Student: The target is the energy transducer TonB from Sphingorhabdus: MAMKPILYTGICAAMLCAAPCSASSAEGSGVASSVEAITADYPVRALREGRQGTVIVQVTVAPDGRPKSCLVSSSSGHADLDRAACTSAMRAGGFPPISAQAGERHYLRKAEFRIEE

The starting binder is a nanobody: QVQLQESGGGLVMTGGSLRLSCAVSGRTFSGMPMAWFRQAPGKEREFVSGMLWDGDYTYSADSVKDRFTISRDKTKNTVYLQMNSLKPEDTAVYYCAALDDNYGFDYEDEDTYDYWGQGTQVTVSS

The two are predicted to dock like this:
Amino acid sequence: MAMKPILYTGICAAMLCAAPCSASSAEGSGVASSVEAITADYPVRALREGRQGTVIVQVTVAPDGRPKSCLVSSSSGHADLDRAACTSAMRAGGFPPISAQAGERHYLRKAEFRIEE
Amino acid sequence: QVQLQESGGGLVMTGGSLRLSCAVSGRTFSGMPMAWFRQAPGKEREFVSGMLWDGDYTYSADSVKDRFTISRDKTKNTVYLQMNSLKPEDTAVYYCAALDDNYGFDYEDEDTYDYWGQGTQVTVSS
Repeated sequence: MAMKPILYTGICAAMLCAAPCSASSAEGSGVASSVEAITADYPVRALREGRQGTVIVQVTVAPDGRPKSCLVSSSSGHADLDRAACTSAMRAGGFPPISAQAGERHYLRKAEFRIEE
Repeated sequence: QVQLQESGGGLVMTGGSLRLSCAVSGRTFSGMPMAWFRQAPGKEREFVSGMLWDGDYTYSADSVKDRFTISRDKTKNTVYLQMNSLKPEDTAVYYCAALDDNYGFDYEDEDTYDYWGQGTQVTVSS
């Protein structure tokens, strides 16, 4: 039995300790999240046991718009929620095709798991 | 733990078809990444096609996406690779692979997968 440790080094955190990139701050009045939200299927056991959190994943998309990989960029702290976020992001679609010369694209997606009650 | 065993390989003529099977023993779950890889003599192992266990989503390498279809039968705990319009360059040992979790996976990266079958030989002759 093998566990494959996945290195999720807070990609955003490592890049932020250097001086803020001045060019990046010009895209709006403040740092607005460019992370598009998705609706993810809430895992039944997580819902029953009250696990909540937010997952940010990076989806890599082939030029034809098909998702080919998913990387957890910011974990919820719960493996089942993180898995559900990647599964949902891979199935959601909505990635337009582009020129094959442009290569792969990376998109950030946010899945929020909250229990209203 | 997961065990994988391939079958269905053999000799086939160019233009023919073949269906490979991968019997899955042990734990499965919705969202479990599954894939087929192949290795031709003298070459590195390469990705062929992948899917999530309980989903309709599939992803195939460009070289085979119009000819090969990955699927599964949950009743038989089996993953299939339907290979049509076979060419001599498809000659290889074909391997089934699975990841027992999906902590950030890439279908094409063989290091993603924790479990592998022993392989089944496919030979496409002229």

Where do they meet?

Tutor: With each chain numbered sequentially, the site covers the target's strand K68 to V72, the preceding loop with D64, R66 and P67, and a helical face from A79 to R91. The binder's CDR3 pairs with the strand, backbone to backbone, while CDR2 and nearby framework residues meet the loop. All structures and binding effects here are computed predictions, not measurements.

Student: The first trial is Y103A in CDR3, where the tyrosine rests against the target's I6 and A79. May I ask whether that is bad news for binding?

Tutor: No, it is predicted to be very good news, and it becomes the running best. A103 sits against the target's D82, while the binder's L52 gains contact with R91 and its N102 eases off R83. A small side chain probably lets the loop settle better beside the helix.

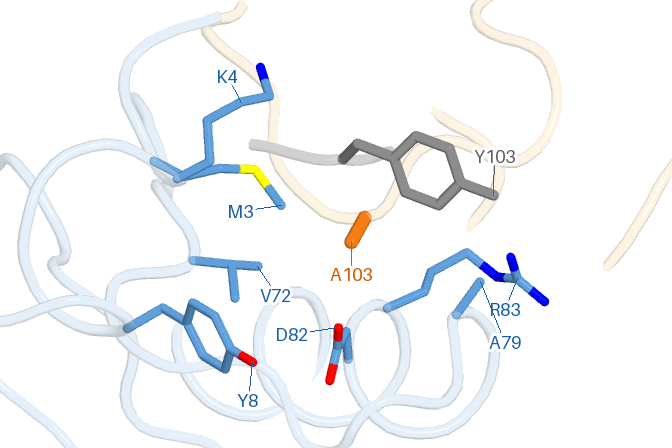
Y103A is shown with the old side chain gray, the new one orange, and target residues, including A79, D82 and R83, blue. The close-ups each come from a single predicted structure, whose polar contacts are dashed; the description keeps to bonds found in a majority of the models.

Student: The binder's N102 now only grazes the target's R83. Would N102Y bind any differently from the running best?

Tutor: Yes, it is predicted to bind far more weakly, so N102 stays. No reliable pose emerges, leaving no contacts to explain the loss, though the ring may be too bulky here.

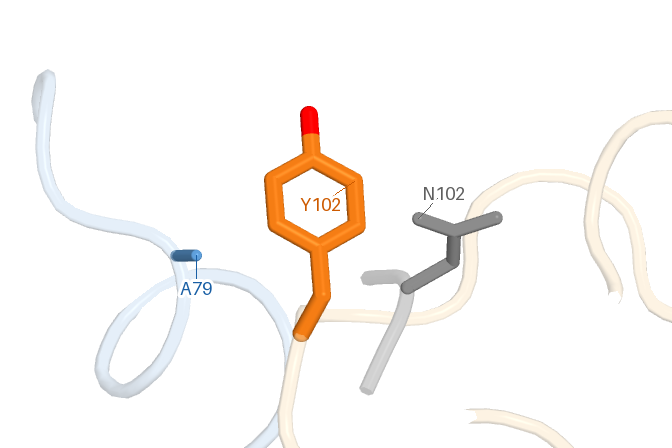
N102Y is shown near the target's A79.

Student: The binder's G104 lightly brushes the target's C70, V72 and C86. Does G104S weaken the interaction?

Tutor: No, the modelled interaction tightens greatly, and G104S joins Y103A in the running best. Serine lies against the target's L71 and hydrogen-bonds to the backbone of V72. It seems small enough to fit while extending the loop's hold along the strand.

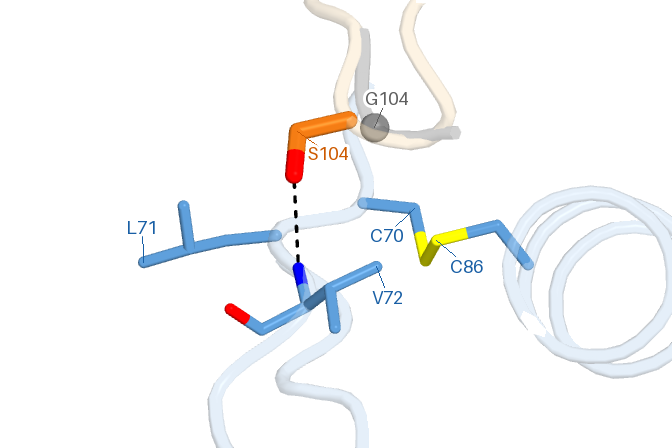
G104S is shown with the target's C70, L71, V72 and C86.

Student: The binder's Y107 shares a backbone hydrogen bond with the target's K68 and leans on K68 and M90. Does Y107T improve binding?

Tutor: No, predicted binding is much worse, and the substitution is dropped. The binder cannot be placed with confidence. Threonine is probably too short to replace a ring covering methionine and the hydrocarbon stem of lysine.

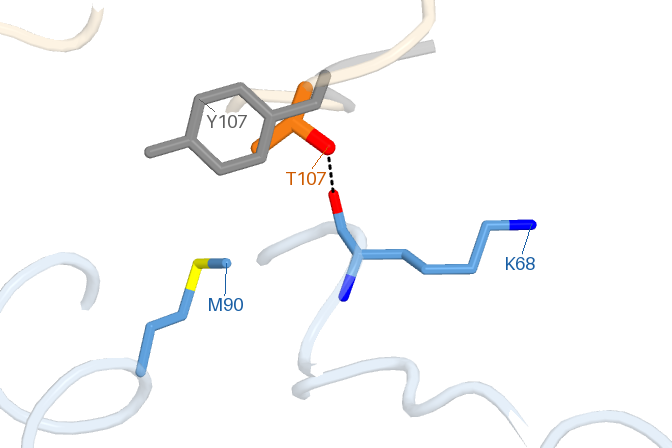
Y107T is shown with the target's K68 and M90.

Student: The binder's D106 rests on the target's S69. Is D106L harmful or helpful to the complex?

Tutor: Very harmful in the prediction, so D106 stays. Leucine still touches S69 and makes backbone hydrogen bonds with the target's K68 and C70, but the binder sits differently. Aspartate may help maintain the earlier arrangement, and new hydrogen bonds in a changed pose need not mean a better complex.

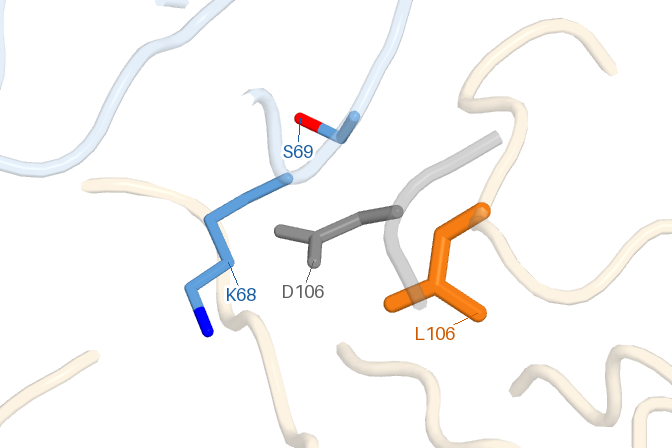
D106L is shown with the target's K68 and S69.

Student: Back at the binder's N102, with its faint touch on the target's R83, is N102W bad news for binding?

Tutor: Yes, the computed loss is large, and it is not kept. Tryptophan presses on R83 and hydrogen-bonds to it through its own backbone. However, the binder's F29, L52 and D56 lose their packing against the target's R83, T87 and R91, respectively. Together with N102Y, this suggests that a big ring here disturbs the wider fit against the helix.

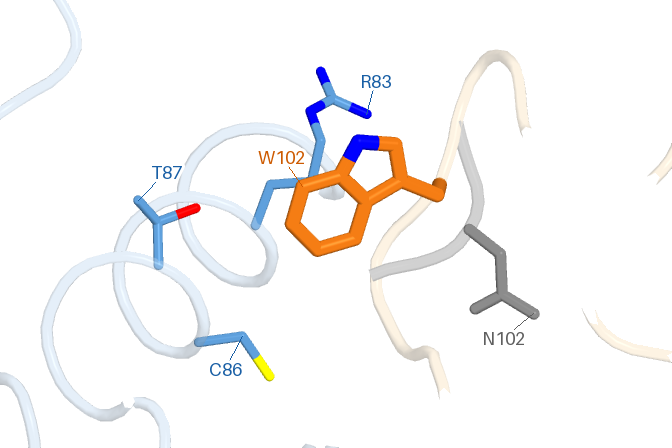
N102W is shown with the target's R83, C86 and T87.

Student: The binder's F105 pairs its backbone with the target's C70 and lies against M90. Would F105Y bind any differently from the running best?

Tutor: Yes, far more weakly by prediction, so F105 remains. There is no dependable pose to inspect. The only addition is a hydroxyl, which may be hard to fit or to hydrogen-bond in this nonpolar spot.

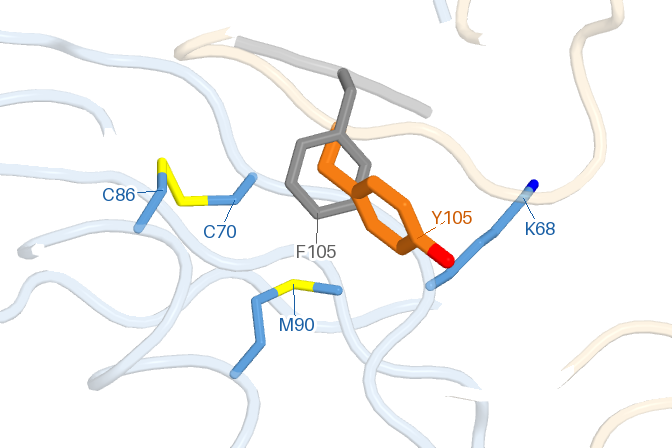
F105Y is shown with the target's K68, C70, C86 and M90.

Student: Does Y107V, replacing the binder's ring over the target's K68 and M90, weaken the interaction?

Tutor: Yes, the modelled interaction weakens sharply, and the running best stands. Valine keeps the backbone bond to K68 but loses the packing on both residues. The binder's F29, L52 and D56 also lose packing on the helix, although its D101 gains a salt bridge to R83 and its F105 gains packing on C70. As with threonine, a short branched side chain seems a poor substitute for the ring.

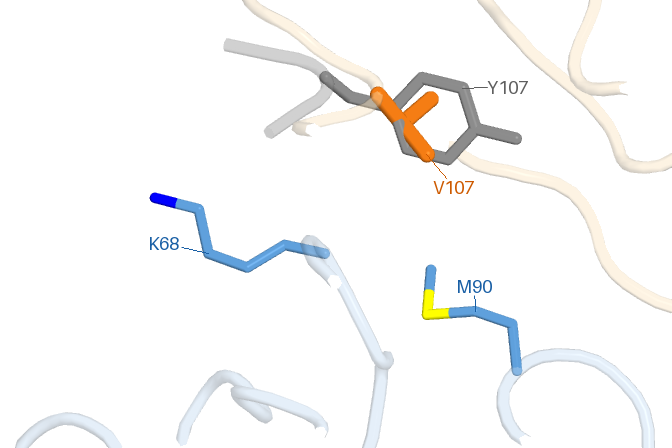
Y107V is shown with the target's K68 and M90.

Student: In CDR2, D56 touches the target's R91 and forms a salt bridge with it. Does D56E improve binding?

Tutor: No, it is predicted to be roughly neutral, and D56 stays. Glutamate still touches R91 but loses the salt bridge despite keeping the charge. That bridge may contribute little.

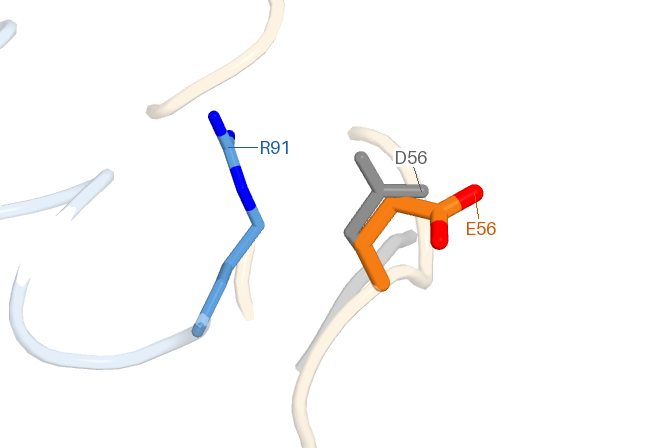
D56E is shown with the target's R91.

Student: In CDR3, E108 forms a salt bridge with the target's K68. Is E108Y harmful or helpful?

Tutor: Harmful, by a wide computed margin, so E108 is retained. No trustworthy pose results. Tyrosine cannot offer lysine an opposite charge, which is a plausible cause, but its bulk could also be responsible.

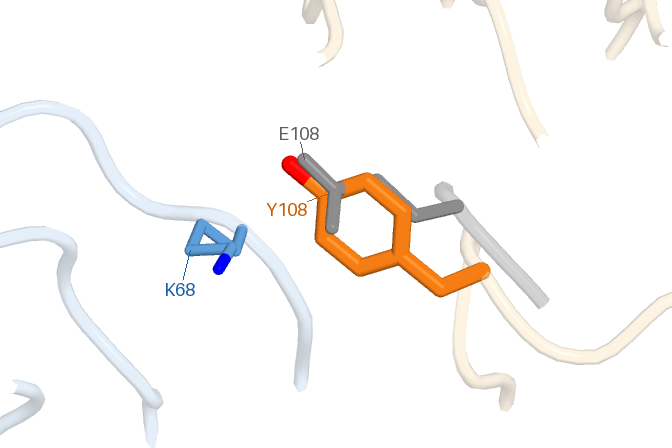
E108Y is shown with the target's K68.

Student: Y107F removes the hydroxyl from the binder's ring lying on the target's K68 and M90. May I ask whether that is bad news?

Tutor: No, it is good news: predicted binding improves, and Y107F joins the running best. Phenylalanine keeps the backbone bond to K68 and the packing on both residues, so the contacts do not explain the gain. Given the threonine and valine results, the ring appears to be what matters, and the hydroxyl may be costly to shield from water.

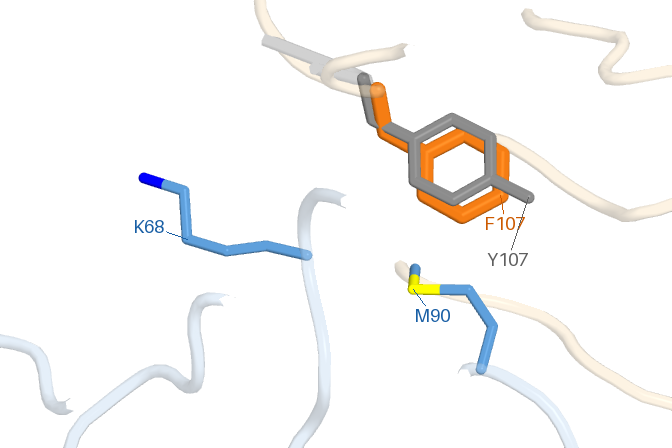
Y107F is shown with the target's K68 and M90.

Student: The binder's F105 now nestles against the target's C70 and M90, keeping its backbone bond to C70. Would F105N bind any differently?

Tutor: Yes, it is expected to bind much more weakly, and it is discarded. Its placement is uncertain, but a small polar amide would presumably lose the ring's nonpolar packing. Both replacements at this position add polarity, and both fare badly.

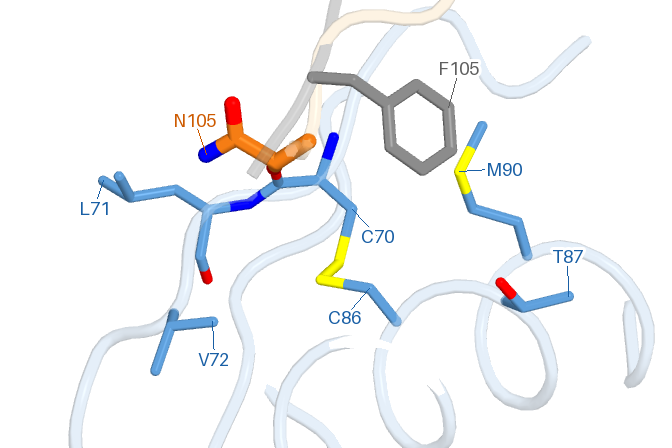
F105N is shown with target residues including C70, C86 and M90.

Student: Does D56Q weaken the interaction, given the binder's packing and salt bridge between D56 and the target's R91?

Tutor: No, the computed interaction is essentially unaffected, and the running best is unchanged. Glutamine keeps the contact with R91 without the charge pairing. As with D56E, the bridge looks dispensable.

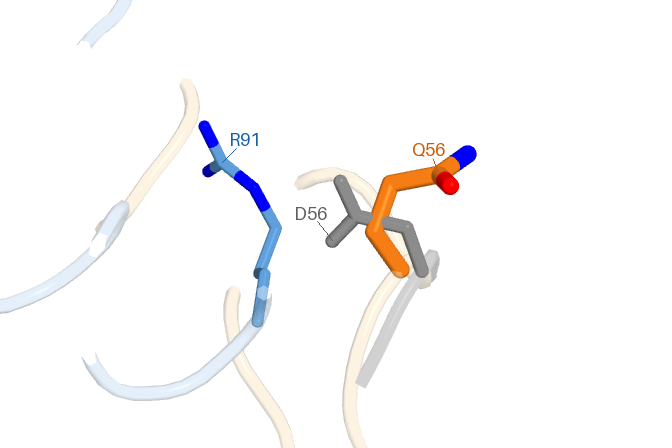
D56Q is shown with the target's R91.

Student: In CDR1, G31 only skims the target's T87. Does G31P improve binding?

Tutor: No, the prediction is about neutral, so G31 stays. Proline makes only glancing contact, now with the target's R83. This position seems peripheral enough to tolerate a stiffer backbone without benefiting from it.

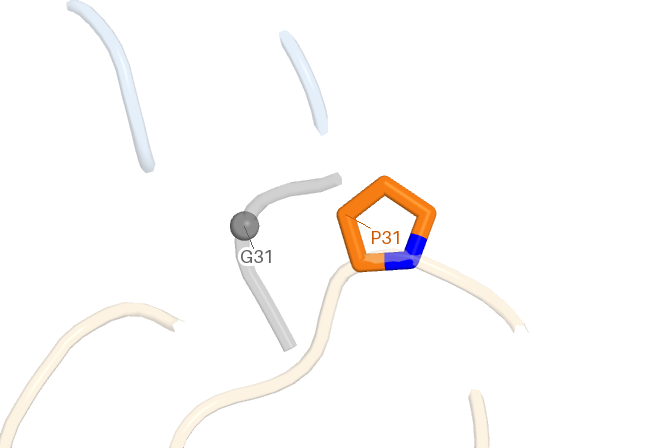
G31P is shown with the earlier binder overlaid on the new pose and no target residue near enough to draw.

Student: In CDR2, D54 also forms a salt bridge with the target's R91. Is D54F harmful or helpful?

Tutor: Neither, as modelled, and it is not carried forward. Phenylalanine finds no consistent target contact, and the binder's D56 loses both its packing and its bridge to R91, while its L52 gains contact with M90. Either that packing compensates or the bridges to R91 are worth little.

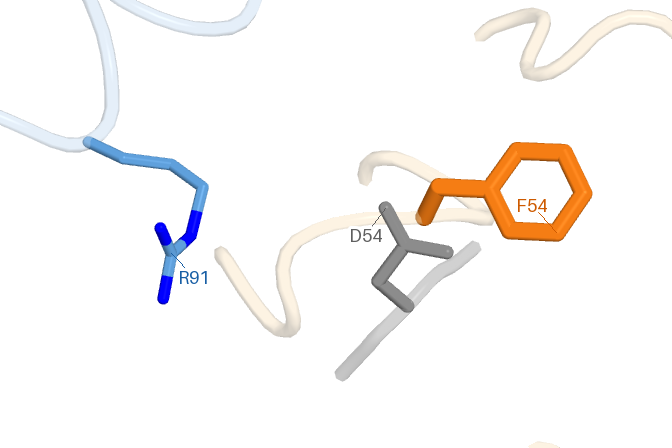
D54F is shown with the target's R91.

Student: Which design is best overall?

Tutor: The one carrying Y103A/G104S/Y107F, which has a confidently modelled interface and is predicted to bind far better than the start: QVQLQESGGGLVMTGGSLRLSCAVSGRTFSGMPMAWFRQAPGKEREFVSGMLWDGDYTYSADSVKDRFTISRDKTKNTVYLQMNSLKPEDTAVYYCAALDDNASFDFEDEDTYDYWGQGTQVTVSS

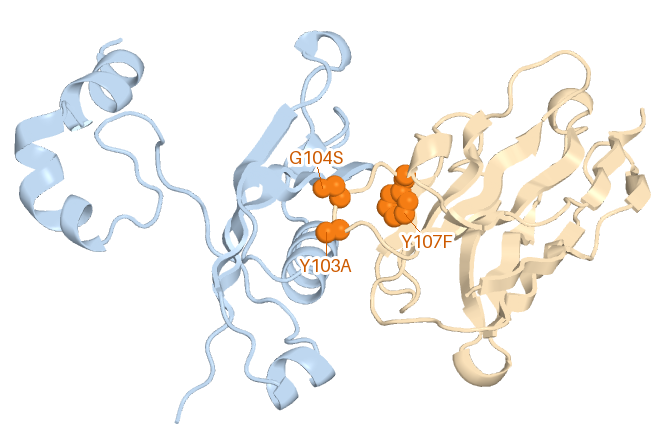
The whole final complex is shown with the target pale blue, the binder pale orange, and the side chains of Y103A/G104S/Y107F as orange spheres.

Student: What does this target want from a binder?

Tutor: The predictions favor a CDR3 that runs along the target's strand. The binder's F105 and F107 pair their backbones with C70 and K68, and both lay nonpolar rings on M90. Beside them, the favored residues are a small alanine at 103, a serine at 104 that reaches the target's V72 backbone, aspartate at 106, and glutamate at 108 facing the target's K68.

The binder's Y57, Y59, S60, D62 and K65 hold the target's loop through packing, hydrogen bonds and salt bridges, though no trial tests them. Binder positions 31, 54 and 56 accept the substitutions tried without gain.

The predictions disfavor large rings at binder position 102, tyrosine at 103, polar replacements at 105, short branched side chains at 107, and exchanging the acids at 106 or 108 for larger uncharged residues.